# An antibody Fv meets a GIY-YIG protein

The starting design is an antibody Fv that sits across the helices, strands and loops of a bacterial GIY-YIG domain-containing protein.

Target: MFFTYILKSVKDNKLYIGYTSDLRKRLKEHNSGLVKSTRPRKPLILVYYEAYASKQDAVKREHNLKLQAKALSQLKNRIKSSLEA

Starting design: VH: QVQLVQSGAEVKKPGASVKVSCKASGYTSTYYYINWMRQAPGQGLEWMGWILLANGKTTYADKFQGRVTFTLDTSISTAYMELSRLRSDDTAVYYCARSRSQYGLGILDYWGQGTLVTVSS VL: DVVMTQSPLSLPVTLGQPASISCRSSQSLLNFQGLNSLHWYLQKPGQSPQLLIYLGSYRYSGVPDRFSGSGSGTDFTLKISRVEAEDVGVYYCMQSIQEPYTFGQGTKLEIK

The predicted pose of the binder on its target:
């Protein structure tokens, strides 16, 4: 399975959108400082993920969530409680 | 800015009940637990449970189950802890503290000033 | 319940010298997100506890950088690089991996 996921930084309260084939390993990498873009933003909390049988579908979803304001806005409305702190 | 202000000290006799208040100010979010702890004189900290501001759901530590009740008055942003059938070993300073309700992290970032409850005959 | 064990329980330190406090849990505090559910508090004389370090190693806002937390799983350490007079008080570790939340016994730091 292939995963599109969203993290929230406890430090800055902003989101990070990513893709991985191993969600548990990737979360450890983020919080261990092994991912350059999130290193200064630790700790990160998993707030949402989607699972796809196809790598291409997971990568496409990640792309759309990063670059299309409507896609991200619609998702935020569905998971409002998960995003609120 | 964020403050938790507790009610004043209480003196009670064994067998009575006490109700301690904890008023939150400086924010309006309901995405927090109010946690209750106590500290007997010269002793460490003991967690008693929490109440969720959003809906009043509670969890009590087993030791206090059946003697403690947490309630809310959301109109004045105040949580209450009532402890019944008081014994002399319930003499302690009682603290409220908040934690975020999302993600289950249990981080107690703001604490009330404490309320001394003395139980003596 | 998760048992939290601190050492030492009494810690006299010379002003300006380092201090180190150990906290050990009876089970792993690493949650399934890869975060350590372990927090450090300082209770200064006559005051409420205040948060110093959350999730094992992250300094809370306004906490001086002479305080650092480390460790993972069951073994955690709080270090003060150079002790100042204002650091006097009782230090507690607390786990939040499961309810009831539990505290260590406390470590009383004093200037000798």
């Amino acid at each position: 399975m292939f995963f599109t996921y969203i993290l929230k930084s406890v430090k800055d309260n902003k989101l990070y959108i990513g893709y991985t084939s191993d969600l548990r390993k990737r979360l450890k990498e983020h919080n261990s400082g092994l991912v350059k873009s999130t290193r200064p933003r630790k700790p990160l909390i998993l707030v949402y993920y989607e699972a796809y049988a196809s790598k291409q579908d997971a990568v496409k979803r990640e792309h759309n969530l990063k670059l299309q304001a409507k896609a991200l806005s619609q998702l935020k409305n569905r998971i409002k409680s998960s995003l609120e702190a | 800015q964020v403050q938790l202000v507790q009610s004043g000290a209480e003196v009670k006799k064994p067998g009575a009940s006490v109700k301690v208040s904890c008023k939150a100010s400086g924010y309006t979010s309901t995405y927090y637990y109010i946690n209750w702890m106590r500290q007997a004189p010269g002793q460490g900290l003991e967690w008693m449970g929490w109440i969720l501001l959003a809906n009043g759901k509670t969890t009590y530590a087993d030791k206090f189950q059946g003697r403690v009740t947490f309630t809310l008055d959301t109109s004045i942003s105040t949580a209450y802890m009532e402890l019944s059938r008081l014994r002399s070993d319930d003499t302690a300073v009682y603290y409220c503290a908040r934690s975020r309700s999302q993600y289950g992290l249990g981080i107690l970032d703001y604490w009330g000033q404490g309320t001394l409850v003395t139980v003596s005959s | 319940d998760v048992v939290m064990t601190q050492s030492p329980l009494s810690l006299p330190v010379t002003l300006g010298q380092p201090a180190s406090i150990s906290c050990r849990s009876s089970q792993s505090l690493l949650n399934f997100q890869g975060l350590n559910s372990l927090h450090w508090y300082l209770q200064k004389p006559g005051q409420s506890p205040q948060l110093l370090i959350y999730l094992g190693s992250y300094r809370y806002s306004g906490v001086p950088d002479r305080f650092s937390g480390s460790g993972s799983g069951t073994d955690f350490t709080l270090k003060i690089s150079r002790v100042e007079a204002e650091d006097v008080g009782v230090y507690y570790c607390m786990q939040s991996i499961q309810e009831p939340y539990t505290f260590g016994q406390g470590t009383k730091l004093e200037i000798k």

Numbering is sequential along each chain. Heavy-chain Y31, R100 and Q102 gather around the target's C-terminal end, S81 to A85. Heavy-chain Y103 and L105 and light-chain Q33 meet the target strand at I45 to V47, while light-chain Y54, L55 and Y58 cover target P43.

All structures and effects here are model predictions, untested in the lab. Each candidate applies its swaps to the running best.

## The heavy-chain loops

Q: What comes of heavy-chain T30K and N55D, where neither original residue holds a steady target contact?

A: Computed binding goes up, and both swaps join the running best. Neither new side chain engages the target, so contacts leave the gain unexplained.

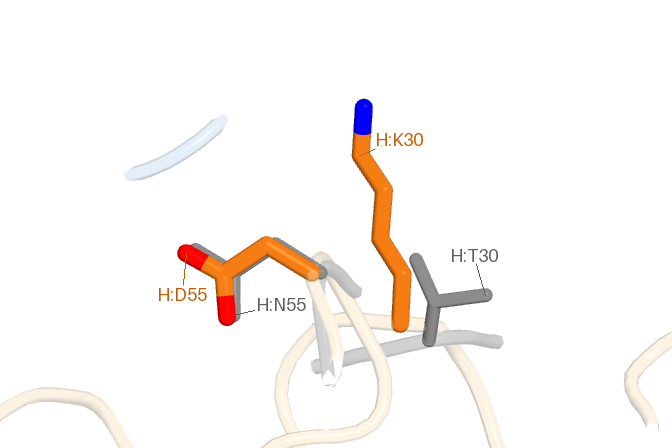
Heavy-chain T30K and N55D, with old side chains gray, new ones orange, and no target residue (otherwise blue) near enough to draw. Dashes in these pictures mark polar contacts in a single prediction; some don't hold up in repeat predictions, and the text doesn't count them.

Q: Heavy-chain Q102 hydrogen-bonds to the backbone of target S81, while light-chain Y60 has no lasting contact. What do Q102Y and Y60F do?

A: Computed binding holds level, and neither is kept. Y102 rests against target I45 and A85, perhaps an even exchange for the hydrogen bond.

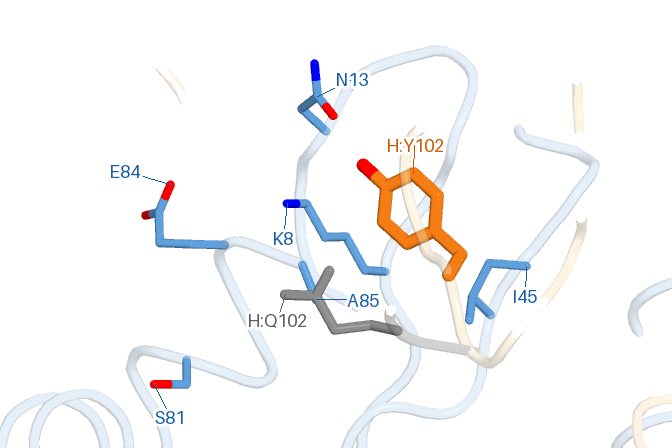
Heavy-chain Q102Y with target I45, S81 and A85.

Q: Heavy-chain Y103 touches target I45 and V47 and bonds to the S82 backbone. What if Y103D comes with heavy-chain Q102Y and D55N?

A: Computed binding falls sharply, and the candidate is dropped. No reliable pose emerges. A carboxylate beside hydrophobic strand residues is a plausible cause, though it is not isolated.

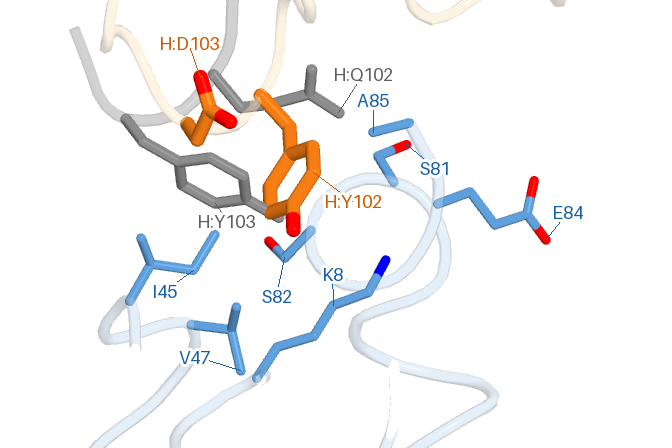
Heavy-chain Q102Y and Y103D with target I45, V47, S81 and S82.

Q: How does heavy-chain Q102H fare alone, replacing the glutamine that bonds to target S81?

A: There is no real change in computed binding, so Q102 stays. Histidine leans on target A85 instead, apparently another even trade.

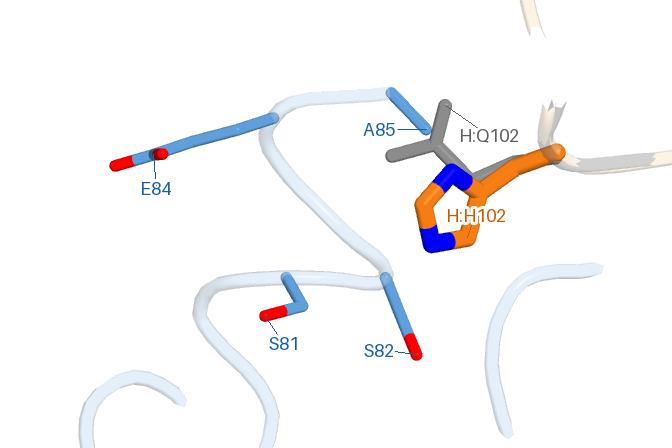
Heavy-chain Q102H with target S81, E84 and A85.

## The target's strand and neighboring helices

Q: Light-chain Q33 lies against target I45 and L46, hydrogen-bonding to the L46 backbone and, through its own backbone, to target N31. What does Q33N do?

A: Computed binding rises, and N33 is carried forward. It keeps those bonds and the I45 contact but stops pressing on L46, while light-chain L35 gains target P43. An amide one carbon shorter may let the loop sit more comfortably.

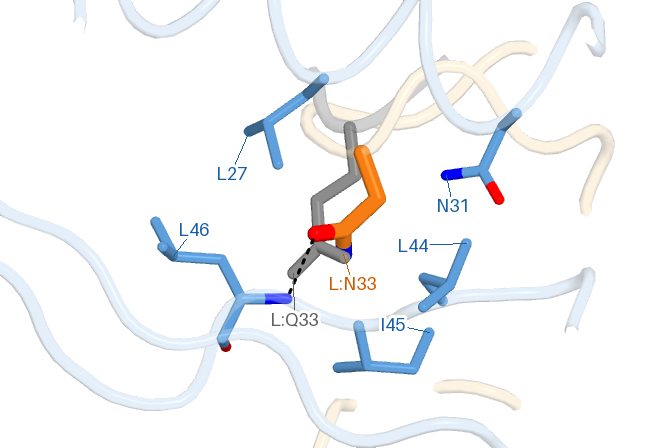
Light-chain Q33N with target N31, I45 and L46.

Q: Light-chain G34 only grazes target K28 and N31. What happens when G34Y accompanies heavy-chain Q102H, at the residue bonded to target S81?

A: The pair lifts computed binding and enters the running best. Y34 lies along target R24, L27 and K28, as light-chain F32 loses R24 and L27. H102 touches and hydrogen-bonds to target E84. Histidine alone was neutral earlier, so the gain may come from tyrosine or from the combination.

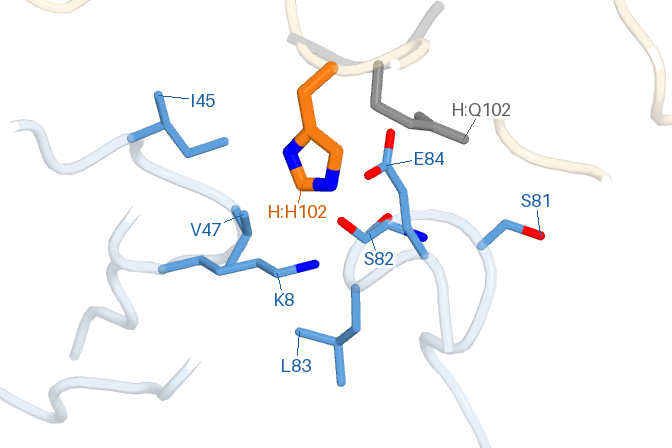
Heavy-chain Q102H with target S81, S82 and E84.

Q: Does heavy-chain Y33L matter, given that this tyrosine has no consistent target contact?

A: Computed binding barely moves, and tyrosine stays. Leucine also finds no partner, which probably explains the indifference.

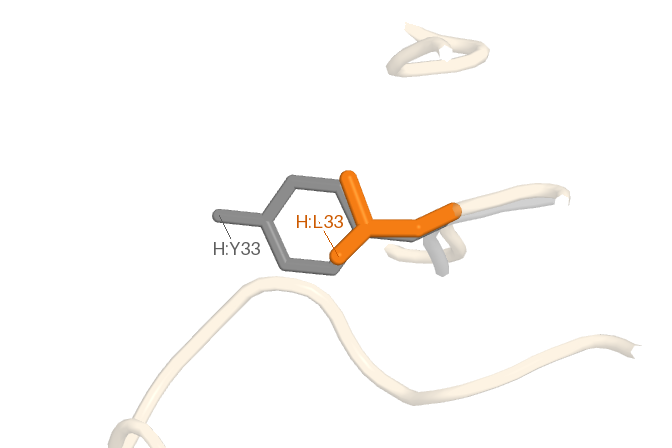
Heavy-chain Y33L, with no target residue close enough to show.

Q: Light-chain N33 now touches target L27 and I45 and bonds to N31 and L46. What does reverting with N33Q do?

A: Computed binding goes down, so N33 remains. Glutamine adds packing against L46 but loses the N31 bond, suggesting that fit matters more than reach in this setting.

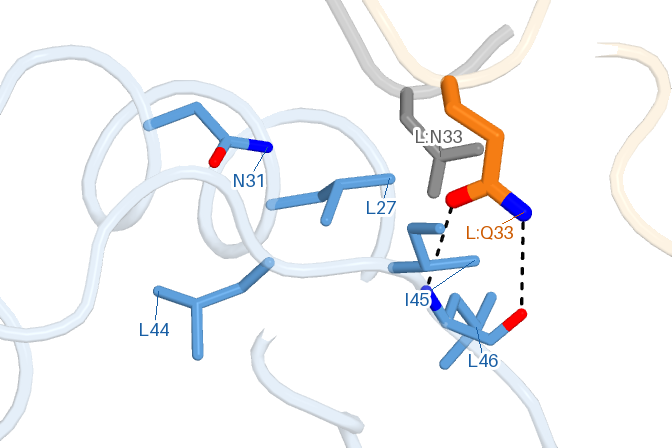
Light-chain N33Q with target L27, N31, I45 and L46.

## The target's C-terminal end, K42 loop and strand

Q: Heavy-chain Y31 covers target S81, E84 and A85 and bonds to the A85 backbone. Light-chain Y58 rests on target K42 and P43. What follows from Y31A with Y58E?

A: Computed binding drops steeply, and both are discarded. A31 retains only packing with A85, while E58 keeps P43 and forms a salt bridge with K42. An ion pair likely cannot repay the lost aromatic surface, though either swap could be responsible.

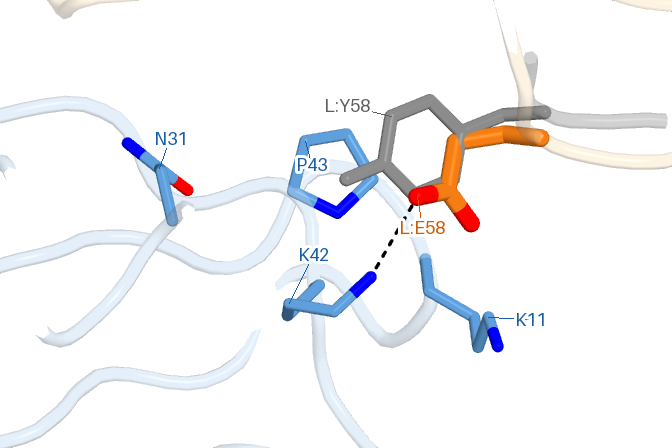
Light-chain Y58E with target K42 and P43.

Q: What about heavy-chain Y31W at that same site, plus heavy-chain L105F and light-chain F32Y? L105 contacts target I45, and F32 brushes target L27.

A: This candidate lowers computed binding and is set aside. W31 loses A85, F105 leaves I45, and Y32 remains a glancing contact. Heavy-chain H102 also loses contacts with target E84. The larger side chains may fit poorly, but their effects cannot be separated.

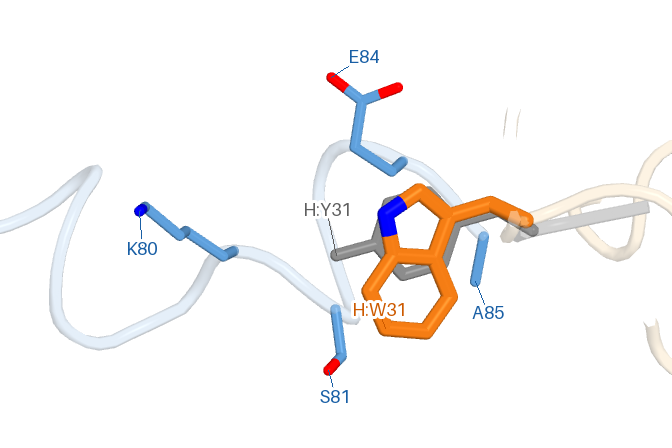
Heavy-chain Y31W with target S81, E84 and A85.

Q: Light-chain N33 bonds to target N31 and L46, and light-chain Y34 spans target R24, L27 and K28. How do N33L and Y34E fare?

A: Computed binding goes far down, leaving the running best unchanged. L33 keeps only I45, and E34 only K28. Leucine's side chain cannot hydrogen-bond and glutamate offers less surface than tyrosine, so both may contribute.

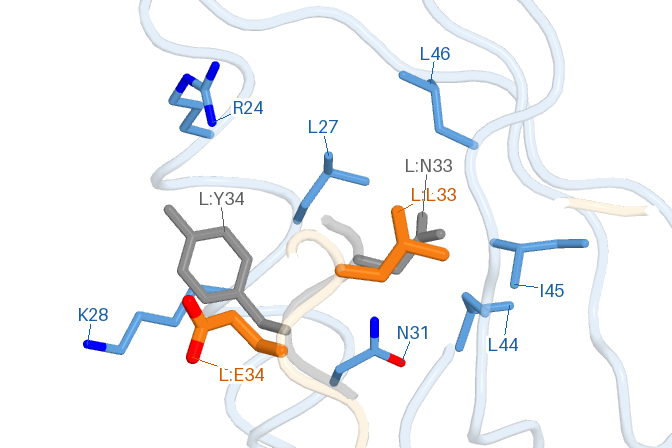
Light-chain N33L and Y34E with target R24, K28, I45 and L46.

Q: Suppose light-chain N33L instead comes with light-chain Y58D, over target K42 and P43, and heavy-chain S101N, where serine skims target E84?

A: The loss in computed binding is again large, and nothing is kept. L33 retains the N31 bond but loses the one to L46. D58 pairs with K42 and touches P43, while N101 has no stable contact. Once more, a salt bridge seems insufficient compensation.

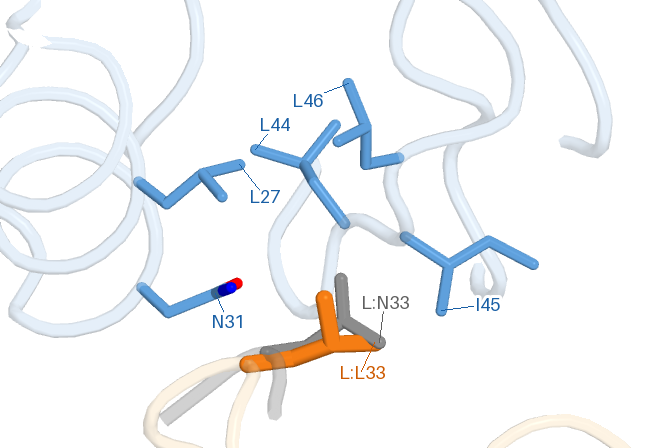
Light-chain N33L with target N31, I45 and L46.

## CDR-H3 and the light-chain loops

Q: Heavy-chain H102 engages target E84, and light-chain L55 sits on target P43. What do H102Q and L55F bring?

A: Computed binding is about the same, so neither is adopted. Q102 bonds to the backbone of target L83 and A85, and F55 adds target I45, which heavy-chain L105 loses. The gains and losses may cancel.

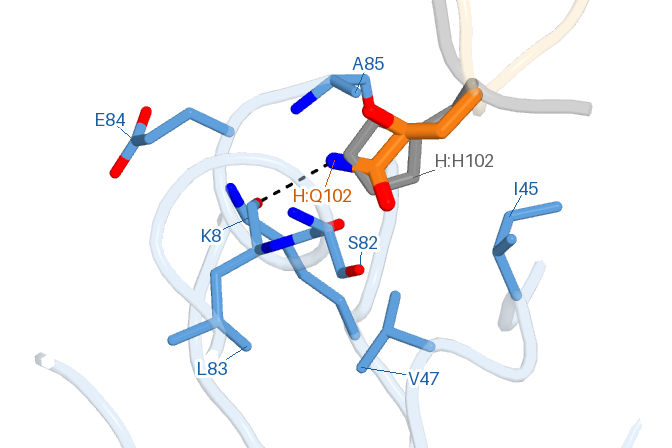
Heavy-chain H102Q with target L83, E84 and A85.

Q: Heavy-chain Y103 now leans on target V47, while light-chain N33 bonds to target N31 and L46. What is the effect of Y103P with N33Y?

A: Computed binding stays flat, and the running best stands. P103 makes no steady contact. Y33 touches target I45 and L46 without the L46 bond, and heavy-chain R100 picks up target A85. One swap could be masking the other's cost.

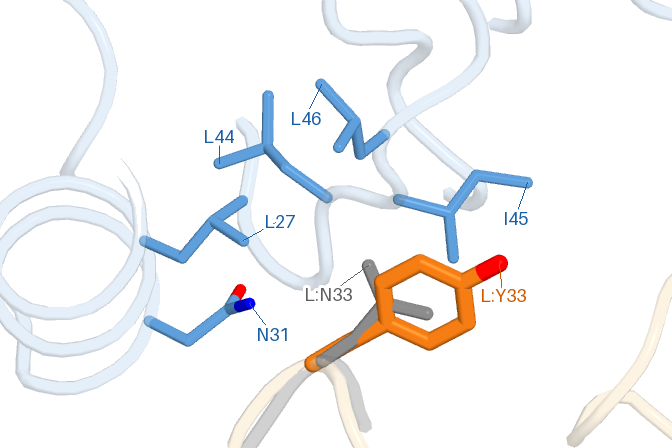
Light-chain N33Y with target N31, I45 and L46.

Q: What if heavy-chain Y103P comes with light-chain Y34G, removing the ring on target R24, L27 and K28, and heavy-chain A54S, at a position with no regular contact?

A: Computed binding goes up, making this the running best. P103 and S54 have no lasting contacts, and G34 merely skims the helix. However, heavy-chain H102 moves from target E84 to bond with the L46 backbone, and heavy-chain R100 touches and bonds to target A85. Proline may reshape CDR-H3 favorably, though no candidate isolates it.

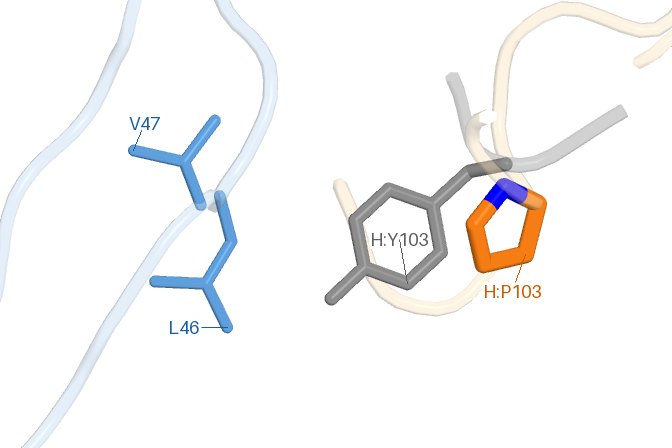
Heavy-chain Y103P with target L46 and V47.

Q: Heavy-chain H102 and light-chain N33 both touch target I45 and bond to L46, while heavy-chain T28 has no steady partner. What results from H102Y, N33Q and T28I?

A: Computed binding is essentially unchanged, and the swaps are left behind. Y102 and Q33 both keep the L46 bond, and I28 finds no contact. Q33 also keeps target N31, but it did so before Q33N helped, so that bond does not fully explain the tolerance.

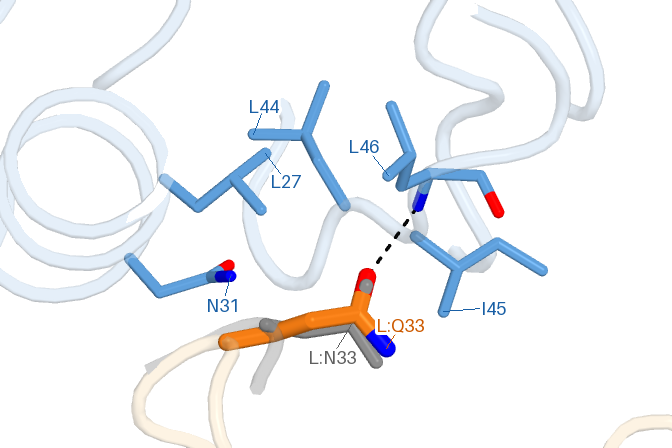
Light-chain N33Q with target N31, I45 and L46.

## The whole interface

The overall best carries heavy-chain T30K, A54S, N55D, Q102H and Y103P, plus light-chain Q33N. Its computed binding is far above the start, with a confidently predicted interface.

Final design: VH: QVQLVQSGAEVKKPGASVKVSCKASGYTSKYYYINWMRQAPGQGLEWMGWILLSDGKTTYADKFQGRVTFTLDTSISTAYMELSRLRSDDTAVYYCARSRSHPGLGILDYWGQGTLVTVSS VL: DVVMTQSPLSLPVTLGQPASISCRSSQSLLNFNGLNSLHWYLQKPGQSPQLLIYLGSYRYSGVPDRFSGSGSGTDFTLKISRVEAEDVGVYYCMQSIQEPYTFGQGTKLEIK

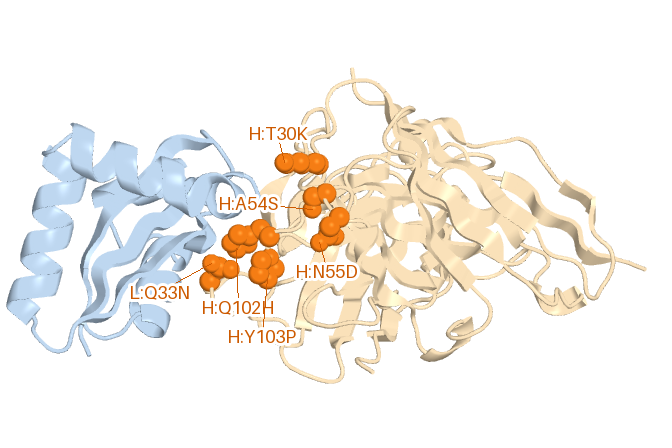
The final complex, with the target pale blue, the binder pale orange, and side chains that differ from the start as orange spheres.

The predictions favor a binder that covers target I45 and hydrogen-bonds to the L46 backbone. A short amide at light-chain 33 suits this job, as does a polar ring at heavy-chain 102, although that position is tolerant. Heavy-chain L105 adds hydrophobic contact with I45.

Around this center, the favored design places aromatics at heavy-chain 31 against target S81 and E84, at light-chain 32 against the helix around target L27, and at light-chain 58 over target K42 and P43. Light-chain leucines 35 and 55 also cover P43, and heavy-chain R100 holds target A85. Tyrosines at heavy-chain 103 and light-chain 34 are dispensable, with proline and glycine serving there.

The predictions argue against acidic residues at heavy-chain 103 or light-chain 34 and 58, leucine at light-chain 33, and alanine at heavy-chain 31. Extra bulk at heavy-chain 31 and 105 also looks unhelpful. Each of these cautions comes from combined swaps, so the individual costs remain uncertain.